Interviewer: The target is UPF0225 protein PSPTO_4127 from Pseudomonas syringae pv. tomato: MSSAICPCGSGDLLLACCGHYHAGQPAPCAEKLMRSRYSAYVLGLTDYLVQTTLPVQQAALDREAIAQWSAQSTWLGLEVESAEVLGGKPEHAFVTFTARWHDGNGEHSHKERSSFVQNQGHWYFIDSTVPLKAGRNDGCPCGSEQKFKKCCSAYVI

The starting minibinder is: DEEFLERLARRFVRKFREKGLELPFPFQFRSRLRRIFRERGLSEEEIDRRINRFIKIFRRLARQ

Predicted structure:
């Protein structure tokens, strides 16, 4: 039984915080999903990081590179600055955060405004650097039945 | 190659601006960069230096 404090910075025990989501409970909002993904980097839970990325983007992820970076880093903390829920169907959200870590090249700080979409009760991270293959008037690859141009196209390059 | 890093950074900065996305790039982008550099035969230590250099170039260009 683990009594470790959750890496996400909430102050709660892991098992009472991000551990719920690692064990299979859907995160109730984008911020909690983002915190659980940070904790997954700390804990080396590469499958969780893949599974919580927008499904259509998962094949483009480099699982080995993610695992190596997770394992080679000493994670120093997370600060969540804001969460913005955008209306509509499906819901989209932004979470702005700063993560810090140390590796063989020194200490690093990274600020990011990450994008998320909710589909069928599950929040997913949208990797803005992984293009979605769809015409503007096609159904969105996220599975929402909305036109791509009115859905996830604004969240990827 | 430093020239390659600059061309790659300019390409991504342009794409982010066209979409109005926040210019500090996604956390997972580091893993994509690592794959690109690994395919070029770089050592893991050199890959880390190249990623850090790319990020500095990216941030400089994004401010323009």
């Amino acid at each position: 039984m683990s009594s470790a404090i959750c890496p996400c910075g909430s102050g709660d025990l892991l098992l009472a915080c991000c551990g719920h989501y690692h064990a299979g409970q859907p995160a109730p909002c984008a911020e909690k999903l983002m915190r659980s993904r940070y904790s997954a980097y700390v804990l080396g839970l590469t499958d969780y990081l893949v599974q919580t990325t927008l499904p259509v983007q998962q094949a483009a992820l480099d699982r080995e590179a993610i695992a190596q970076w997770s394992a080679q880093s000493t994670w120093l903390g997370l600060e969540v600055e804001s969460a913005e829920v955008l209306g509509g169907k499906p819901e989209h959200a932004f979470v702005t955060f700063t993560a810090r870590w140390h590796d063989g090249n020194g200490e690093h700080s990274h600020k990011e405004r990450s994008s998320f979409v909710q589909n069928q009760g599950h929040w997913y991270f949208i990797d803005s650097t992984v293009p979605l293959k769809a015409g503007r008037n096609d159904g969105c690859p996220c599975g929402s039945e909305q036109k791509f141009k009115k859905c996830c196209s604004a969240y990827v390059i | 190659d430093e020239e390659f890093l600059e061309r790659l950074a300019r390409r991504f900065v342009r794409k982010f601006r066209e979409k109005g996305l926040e210019l500090p790039f996604p956390f997972q982008f580091r893993s994509r960069l690592r794959r690109i550099f690994r395919e070029r035969g770089l050592s893991e230590e050199e890959i880390d230096r190249r990623i850090n250099r790319f990020i500095k170039i990216f941030r400089r260009l994004a401010r323009q």

Designer: Every structure and change in binding described here is predicted, not measured.

Interviewer: How does binding shift, if at all, with p.Glu22Asp + p.Phe25Gly + p.Arg34Tyr + p.Arg59Glu? The binder's Glu22 forms a salt bridge with target Arg113, while its Phe25, Arg34 and Arg59 contact target His110, Ala65 and Ser109, respectively.

Designer: Predicted binding shifts sharply upward, making this the best design so far. In the binder's second helix, Tyr34 lies against target Asp62 and Ala65 and hydrogen-bonds to Gln68. In its loop, Asp22 keeps the salt bridge and the Gly25 backbone bonds to target Glu112. Binder Glu59 makes little contact. Tyrosine's broad ring and glycine's flexibility may improve the fit, but neither is isolated.

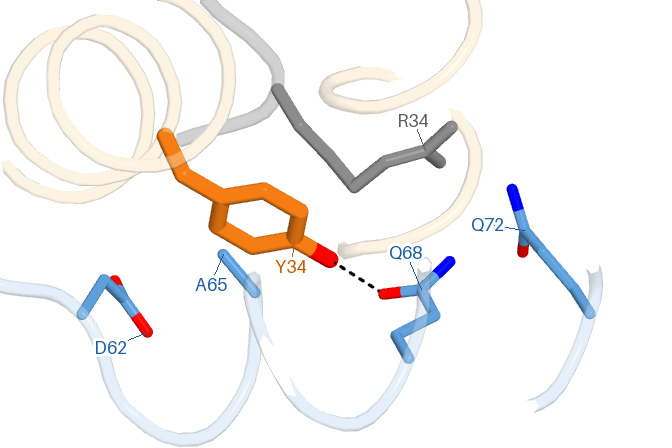
Binder p.Arg34Tyr, with the old side chain gray and the new one orange, beside target Asp62, Ala65 and Gln68 in blue. In every panel, a dashed line is a polar contact in that particular model; only those that persist from model to model count as bonds in the text.

Interviewer: True or false: adding p.Gly25Thr + p.Arg38His + p.Glu44Asn would outperform that design. Binder Gly25 bonds to target Glu112, Arg38 pairs with target Asp62 and Glu64, and Glu44 sits near that same Glu64.

Designer: False, the two are predicted to tie. Binder Thr25 adds contacts with target His110 and Glu112, and Asn44 removes a like-charge pairing, but His38 trades the salt bridges for a hydrogen bond. Gains and losses may cancel.

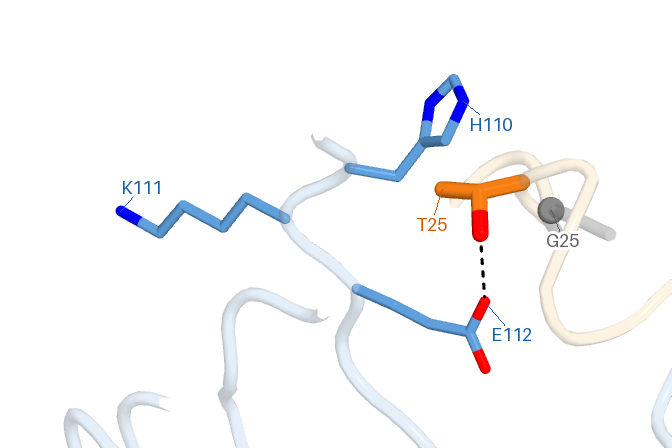
Binder p.Gly25Thr beside target His110 and Glu112.

Interviewer: What's the verdict on p.Phe16Tyr + p.Glu44Leu + p.Asp48Ser? The binder's Phe16 rests on target Ser128, Thr129 and Ile157, its Glu44 faces target Glu64, and its Asp48 hydrogen-bonds to target Gln72.

Designer: Neutral, with predicted binding about unchanged. Binder Tyr16 gains hydrogen bonds to target Ser128 and Thr129, and Leu44 meets target Glu64 and Gln68, but Ser48 only grazes target Asn105. The variant isn't kept.

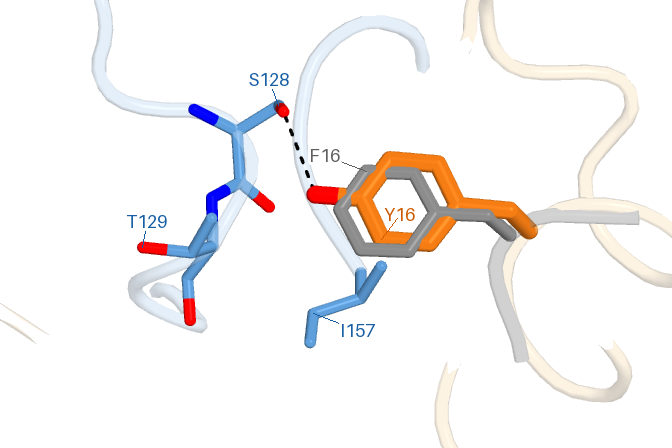
Binder p.Phe16Tyr beside target Ser128, Thr129 and Ile157.

Interviewer: Could p.Asp22Glu + p.Gln28Asn + p.Tyr34Arg boost affinity? Binder Asp22 pairs with target Arg113, Gln28 bonds to target Glu112 and Ser128, and Tyr34 spans target Asp62, Ala65 and Gln68.

Designer: No, it is expected to reduce binding greatly. Binder Glu22 and Asn28 keep those polar partners, but Arg34 retains only target Ala65. Losing the tyrosine is a plausible cause, though the other mutations may contribute.

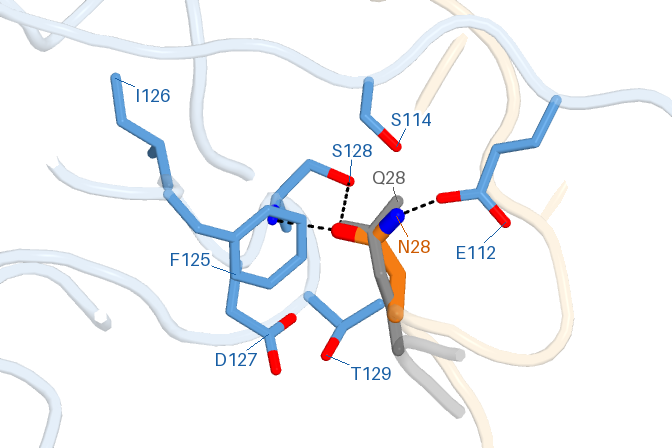
Binder p.Gln28Asn beside target Glu112, Phe125, Ser128 and Thr129.

Interviewer: True or false: p.Leu33Ala + p.Glu44Leu + p.Asp48Ser + p.Asn52Ser makes a weaker binder. Binder Leu33 has no stable target contact, Glu44 neighbours target Glu64, Asp48 bonds to target Gln72, and Asn52 skims target Asn105.

Designer: True, it becomes weaker in the prediction. Yet binder Leu44 gains packing, Ser48 bonds to target Gln68 and Gln72, and Ser52 to target His108. These contacts don't explain the decline; perhaps shortening Leu33 loosens the binder's own core.

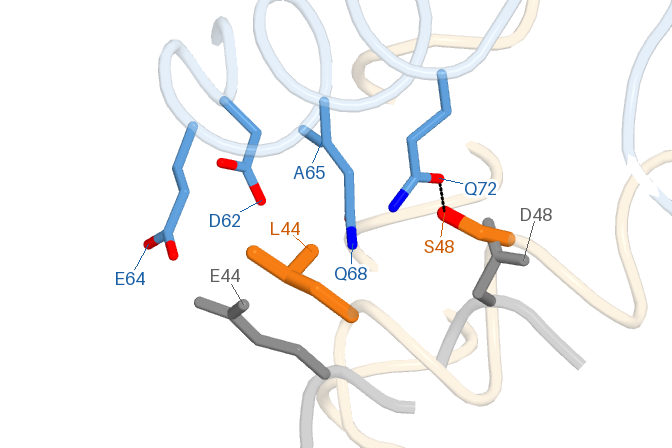
Binder p.Glu44Leu + p.Asp48Ser beside target Glu64, Ala65, Gln68 and Gln72.

Interviewer: How would p.Phe12Val + p.Asp48Ser + p.Ile55Leu change the interaction? Binder Phe12 touches target Ile157, Asp48 bonds to target Gln72, and Ile55 has no regular target partner.

Designer: It would strengthen predicted binding, so this becomes the best design so far. Binder Val12 loses contact, but in the third helix Ser48 bonds to target Gln72 and Asn105, and Leu55 reaches target His110. A small neutral hydroxyl and a differently branched side chain may together seat that helix better.

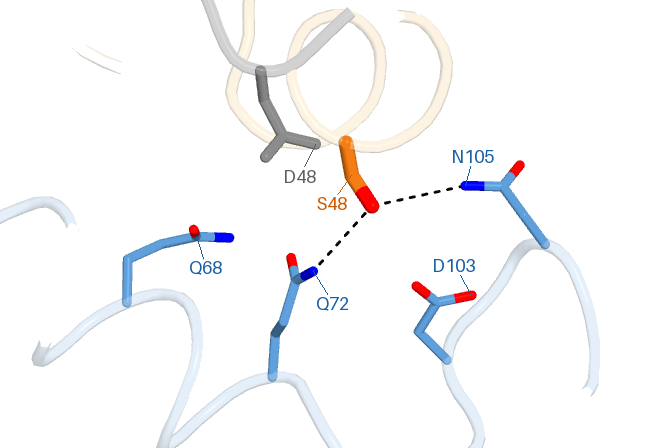
Binder p.Asp48Ser beside target Gln72, Asp103 and Asn105.

Interviewer: Does binding shift with p.Gly25Tyr + p.Phe27Val + p.Ser48Gln + p.Glu59Leu? Binder Phe27 sits among target Tyr41, Trp69, Trp75, Phe97 and Ala99. Binder Gly25 grazes target Glu112, Ser48 bonds to target Gln72 and Asn105, and Glu59 now meets target His110.

Designer: Computed binding shifts steeply downward. No reliable bound arrangement emerges, so the new contacts are unknown. Valine may be too small for that aromatic pocket, but it isn't the only change.

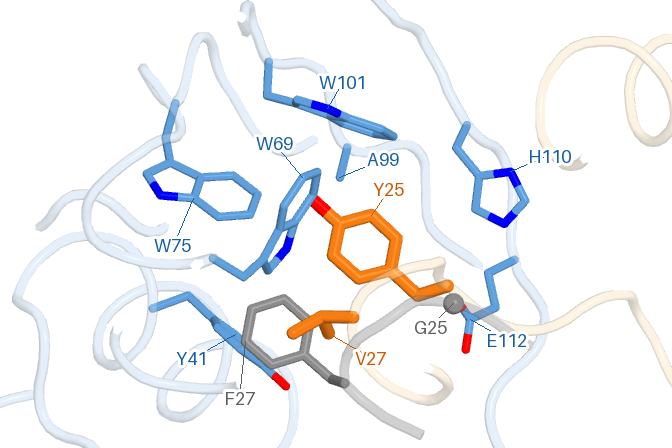
Binder p.Phe27Val + p.Gly25Tyr near target Tyr41, Trp69 and Trp75, with the old binder laid onto the new pose.

Interviewer: True or false: p.Gln28Lys + p.Arg30Phe would outperform the best design so far. Binder Gln28 bonds to target Ser128, while binder Arg30 bonds to target Gln68 and leans on Trp69.

Designer: False, it is predicted to underperform by far. Binder Lys28 gains a salt bridge with target Glu112 but gives up Ser128. Binder Phe30 keeps only target Trp69, which binder Pro26 and Phe27 no longer touch. The new charge pair apparently can't repay the disturbed bonding and packing.

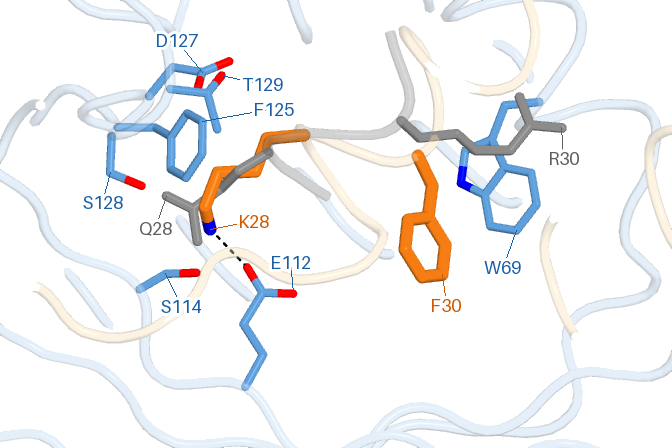
Binder p.Gln28Lys + p.Arg30Phe beside target Trp69, Glu112 and Ser128.

Interviewer: What's the verdict on p.Lys15Trp + p.Phe27Leu + p.Arg49Thr? Binder Lys15 brushes target Ile157, Phe27 fills the target's aromatic pocket, and Arg49 touches target Asn105.

Designer: Unfavourable, with much weaker predicted binding. Binder Trp15 stays peripheral and Thr49 bonds to target Asn105, but Leu27 misses target Trp75 and Ala99. This suggests the pocket needs a large, flat ring as well as hydrophobicity.

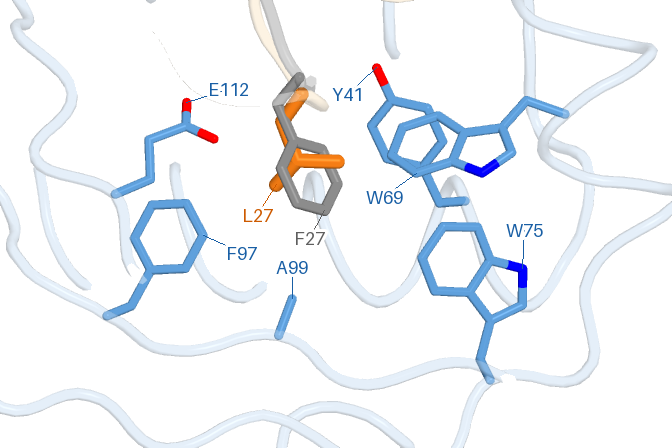
Binder p.Phe27Leu among target Tyr41, Trp69, Trp75, Phe97 and Ala99.

Interviewer: Could p.Pro26Asn + p.Gln28Lys + p.Tyr34Ile boost affinity? Binder Pro26 nestles against target Trp69, Trp101 and His110, Gln28 bonds to target Ser128, and Tyr34 covers target Glu64, Ala65 and Gln68.

Designer: No, modelled binding drops sharply. Binder Asn26 keeps proline's neighbours, Lys28 again trades target Ser128 for Glu112, and Ile34 reaches only target Ala65. Lost proline rigidity, lost hydrogen bonds and a smaller footprint could all matter.

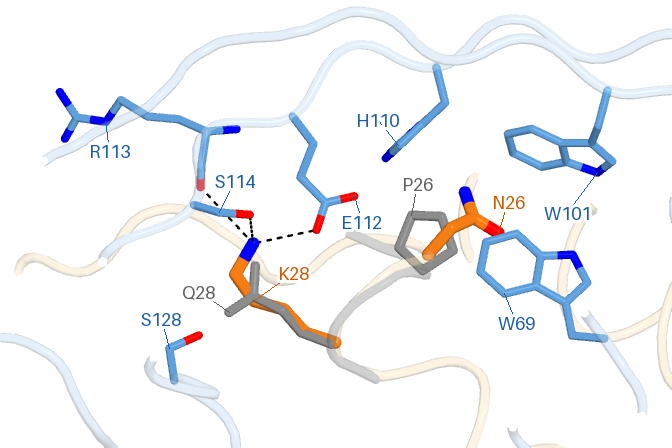
Binder p.Gln28Lys + p.Pro26Asn beside target Trp69, Trp101, Glu112 and Ser128.

Interviewer: True or false: p.Gly25Phe + p.Ser48Asp weakens binding. Binder Gly25 hardly meets target Glu112, and Ser48 bonds to target Gln72 and Asn105.

Designer: True, restoring these starting residues makes predicted binding far weaker. Binder Phe25 contacts target Trp69, Phe97, Trp101 and His110, but the binder moves and its Asp48 has no steady partner. The ring may gain its contacts by displacing the rest of the interface.

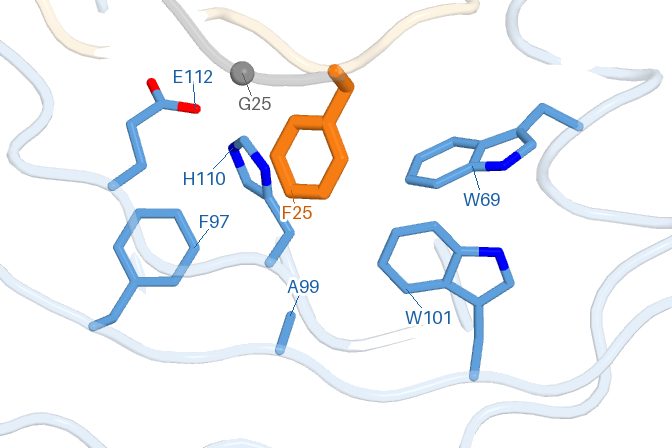
Binder p.Gly25Phe beside target Trp69, Phe97, Trp101 and His110.

Interviewer: How would p.Phe16Tyr + p.Asn52Ser change the interaction? Phe16, in the binder's first helix, rests on target Ser128, Thr129 and Ile157. Binder Asn52 now bonds to target Asp103 and touches His108.

Designer: It would strengthen it slightly in the prediction, giving a new best design so far. Binder Tyr16 hydrogen-bonds to target Ser128 and the Thr129 backbone, and binder Ser52 meets target Asn105. The tyrosine hydroxyl plausibly suits that loop's polar groups, but it appears in an earlier tie, so any benefit seems modest or dependent on context.

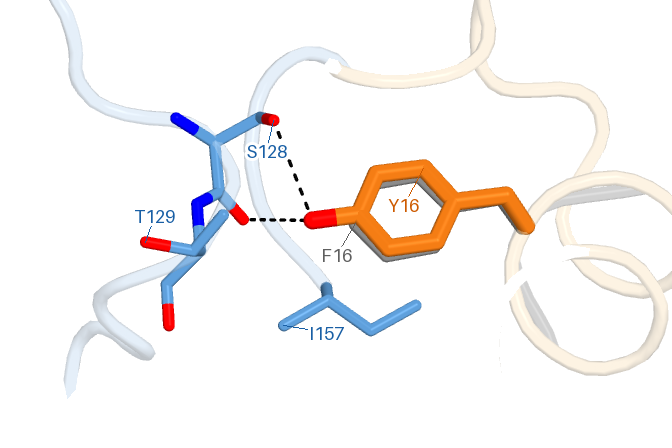
Binder p.Phe16Tyr against target Ser128, Thr129 and Ile157.

Interviewer: Which way, if any, does binding shift with p.Arg30Leu + p.Ser48Tyr + p.Arg49Asn? Binder Arg30 contacts target Gln68 and Trp69, Ser48 bonds to target Gln72 and Asn105, and Arg49 skims that Asn105.

Designer: Predicted binding shifts downward. Binder Leu30 touches target Ile66 and Trp69, and Asn49 bonds to target Asn105. Binder Tyr48 gives up serine's hydrogen bonds and lies along target Gln68, Trp69 and Gln72. Its bulk may alter how the third helix sits.

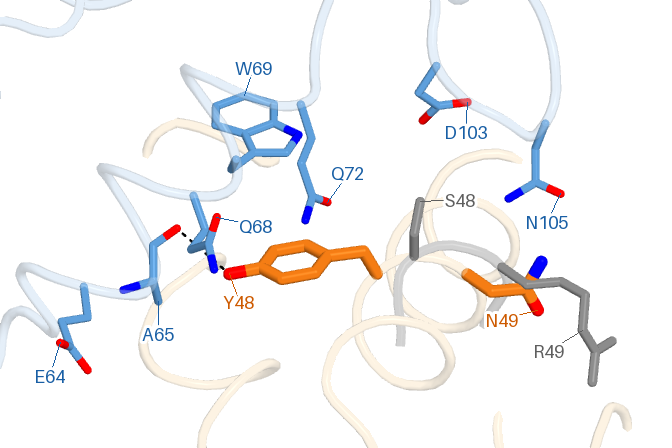
Binder p.Ser48Tyr + p.Arg49Asn beside target Gln68, Trp69, Gln72 and Asn105.

Interviewer: True or false: p.Gly25Glu + p.Phe27Val + p.Arg35Ile would outperform the best design so far. Binder Phe27 occupies the aromatic pocket, while Gly25 brushes target His110 and Glu112, and Arg35 grazes target Ala60 and Asp62.

Designer: False, it is expected to fall far short, and the binder can't be placed with confidence. An underfilled pocket is again a suspect, although both valine variants also replace binder Gly25.

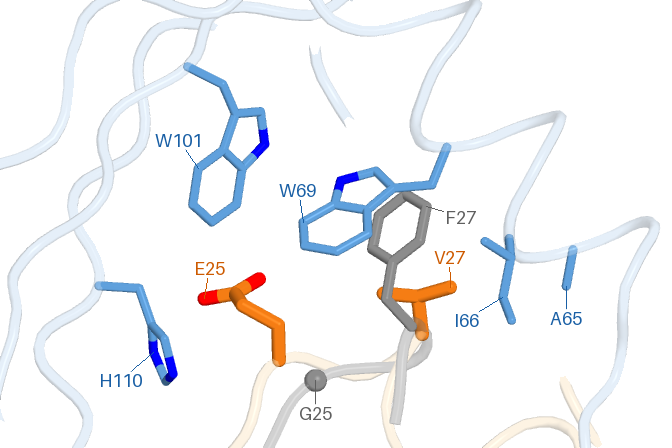
Binder p.Phe27Val + p.Gly25Glu near target Trp69, Trp101 and His110, with the old binder laid onto the new pose.

Interviewer: What's the verdict on p.Lys15Ile + p.Tyr16Phe + p.Gln28Asn + p.Ser48Asn? Binder Lys15 touches target Ile157, Tyr16 and Gln28 both bond to target Ser128, and Ser48 to target Gln72 and Asn105.

Designer: Neutral. Computed binding is essentially unchanged, so the variant isn't kept. Binder Ile15 and Phe16 still touch target Ile157, Asn48 bonds to target Gln68, and Asn28 holds target Glu112 and Ser128. Unlike lysine, the shorter amide seems able to do glutamine's job.

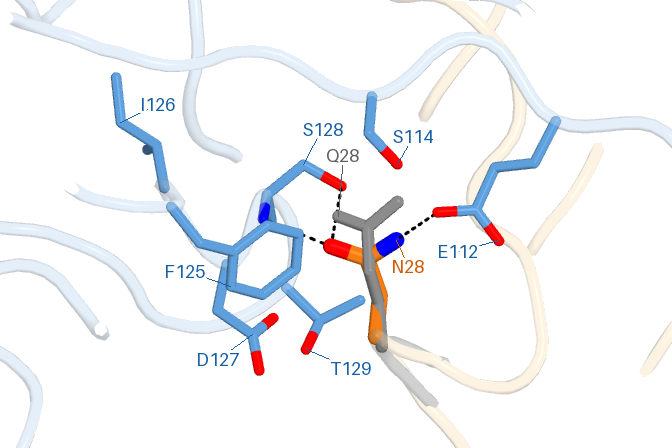
Binder p.Gln28Asn beside target Glu112, Ser128 and Thr129.

Interviewer: Could p.Lys15Ile + p.Arg30Met boost affinity? Binder Lys15 rests on target Ile157, and Arg30 contacts target Gln68 and Trp69.

Designer: No, predicted binding stays about level, and neither mutation carries forward. Binder Ile15 only grazes target Ile157, while Met30 keeps target Trp69 without bonding to Gln68. A long, flexible chain against the tryptophan may matter more than that hydrogen bond.

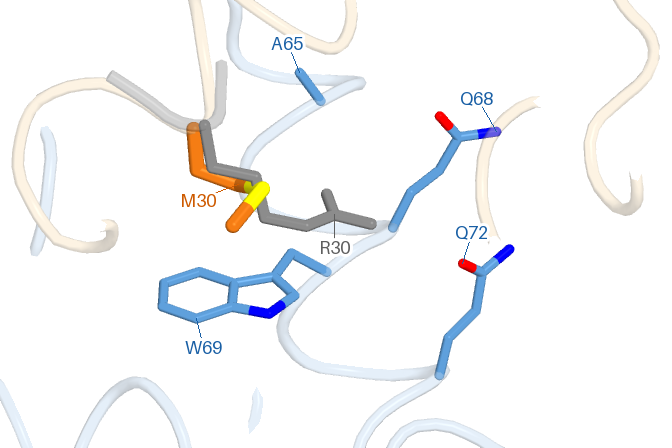
Binder p.Arg30Met beside target Gln68 and Trp69.

Interviewer: True or false: p.Leu21Ser + p.Arg30Ile + p.Ser31Leu + p.Ser48Tyr weakens binding. Binder Leu21 lies against target Tyr155, Val156 and Ile157, and Ser31 skims target Asp62 and Ala65. Binder Arg30 contacts target Gln68 and Trp69, and Ser48 bonds to target Gln72 and Asn105.

Designer: True, modelled binding becomes much weaker. Binder Ile30, Leu31 and Tyr48 all find contacts on the target helix bearing Trp69, but binder Ser21 nearly lets go of the target's tail, and Tyr16 loses target Ser128. Removing the loop's hydrophobic leucine may loosen that whole edge.

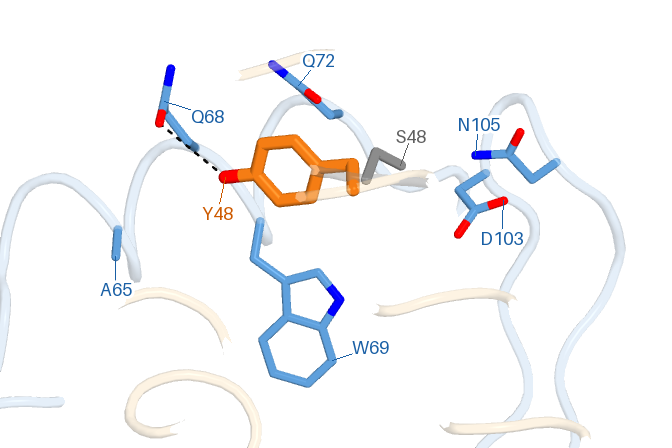
Binder p.Ser48Tyr beside target Gln68, Gln72 and Asn105.

Interviewer: How would p.Lys19Val + p.Gly25Asn + p.Arg30Ile change the interaction? Binder Lys19 bonds to the backbone of target Ser153 and Val156, Gly25 brushes target His110 and Glu112, and Arg30 contacts target Gln68 and Trp69.

Designer: It would greatly weaken predicted binding, leaving no trustworthy pose to explain why. Valine can't make lysine's side-chain hydrogen bonds, and beta-branched valine and isoleucine may unsettle their helices, but that is inference.

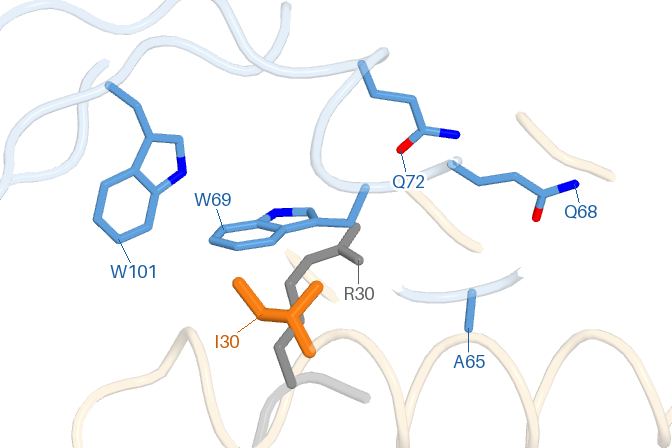
Binder p.Arg30Ile near target Gln68, Trp69 and Trp101.

Interviewer: Which design is best overall?

Designer: The one carrying p.Phe12Val + p.Phe16Tyr + p.Glu22Asp + p.Phe25Gly + p.Arg34Tyr + p.Asp48Ser + p.Asn52Ser + p.Ile55Leu + p.Arg59Glu. It has a confidently modelled interface and is predicted to bind far better than the start: DEEFLERLARRVVRKYREKGLDLPGPFQFRSRLYRIFRERGLSEEEISRRISRFLKIFERLARQ

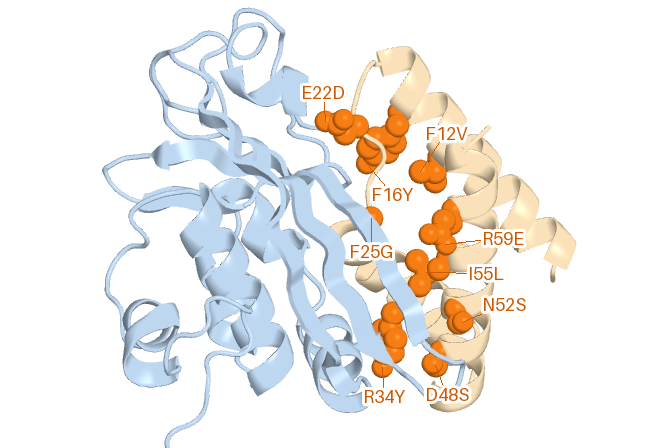
The final complex, with the target pale blue, the binder pale orange and side chains that differ from the start as orange spheres.

Interviewer: What does this target want from a binder?

Designer: Because the mutations come in groups, each preference is an inference. At the centre, the predictions favour binder Phe27 in the pocket of target Tyr41, Trp69, Trp75, Phe97 and Ala99. They favour Pro26 beside it on the binder, a small residue at 25, and an amide at 28 bonding to target Ser128.

Along the target helix, they favour binder Tyr34 over target Ala65 and Gln68, and arginine or methionine at binder position 30 against target Trp69. A compact, neutral, polar residue suits binder position 48. Toward the target's tail, they favour an aromatic ring at binder position 16, Lys19 for backbone hydrogen bonds and Leu21 for hydrophobic packing, with an acid at 22 pairing with target Arg113.

On the binder, they disfavour shrinking Phe27, Leu21 or possibly Leu33, replacing Tyr34, and placing lysine at 28, isoleucine at 30 or aromatic rings at 25 or 48, even where new contacts appear.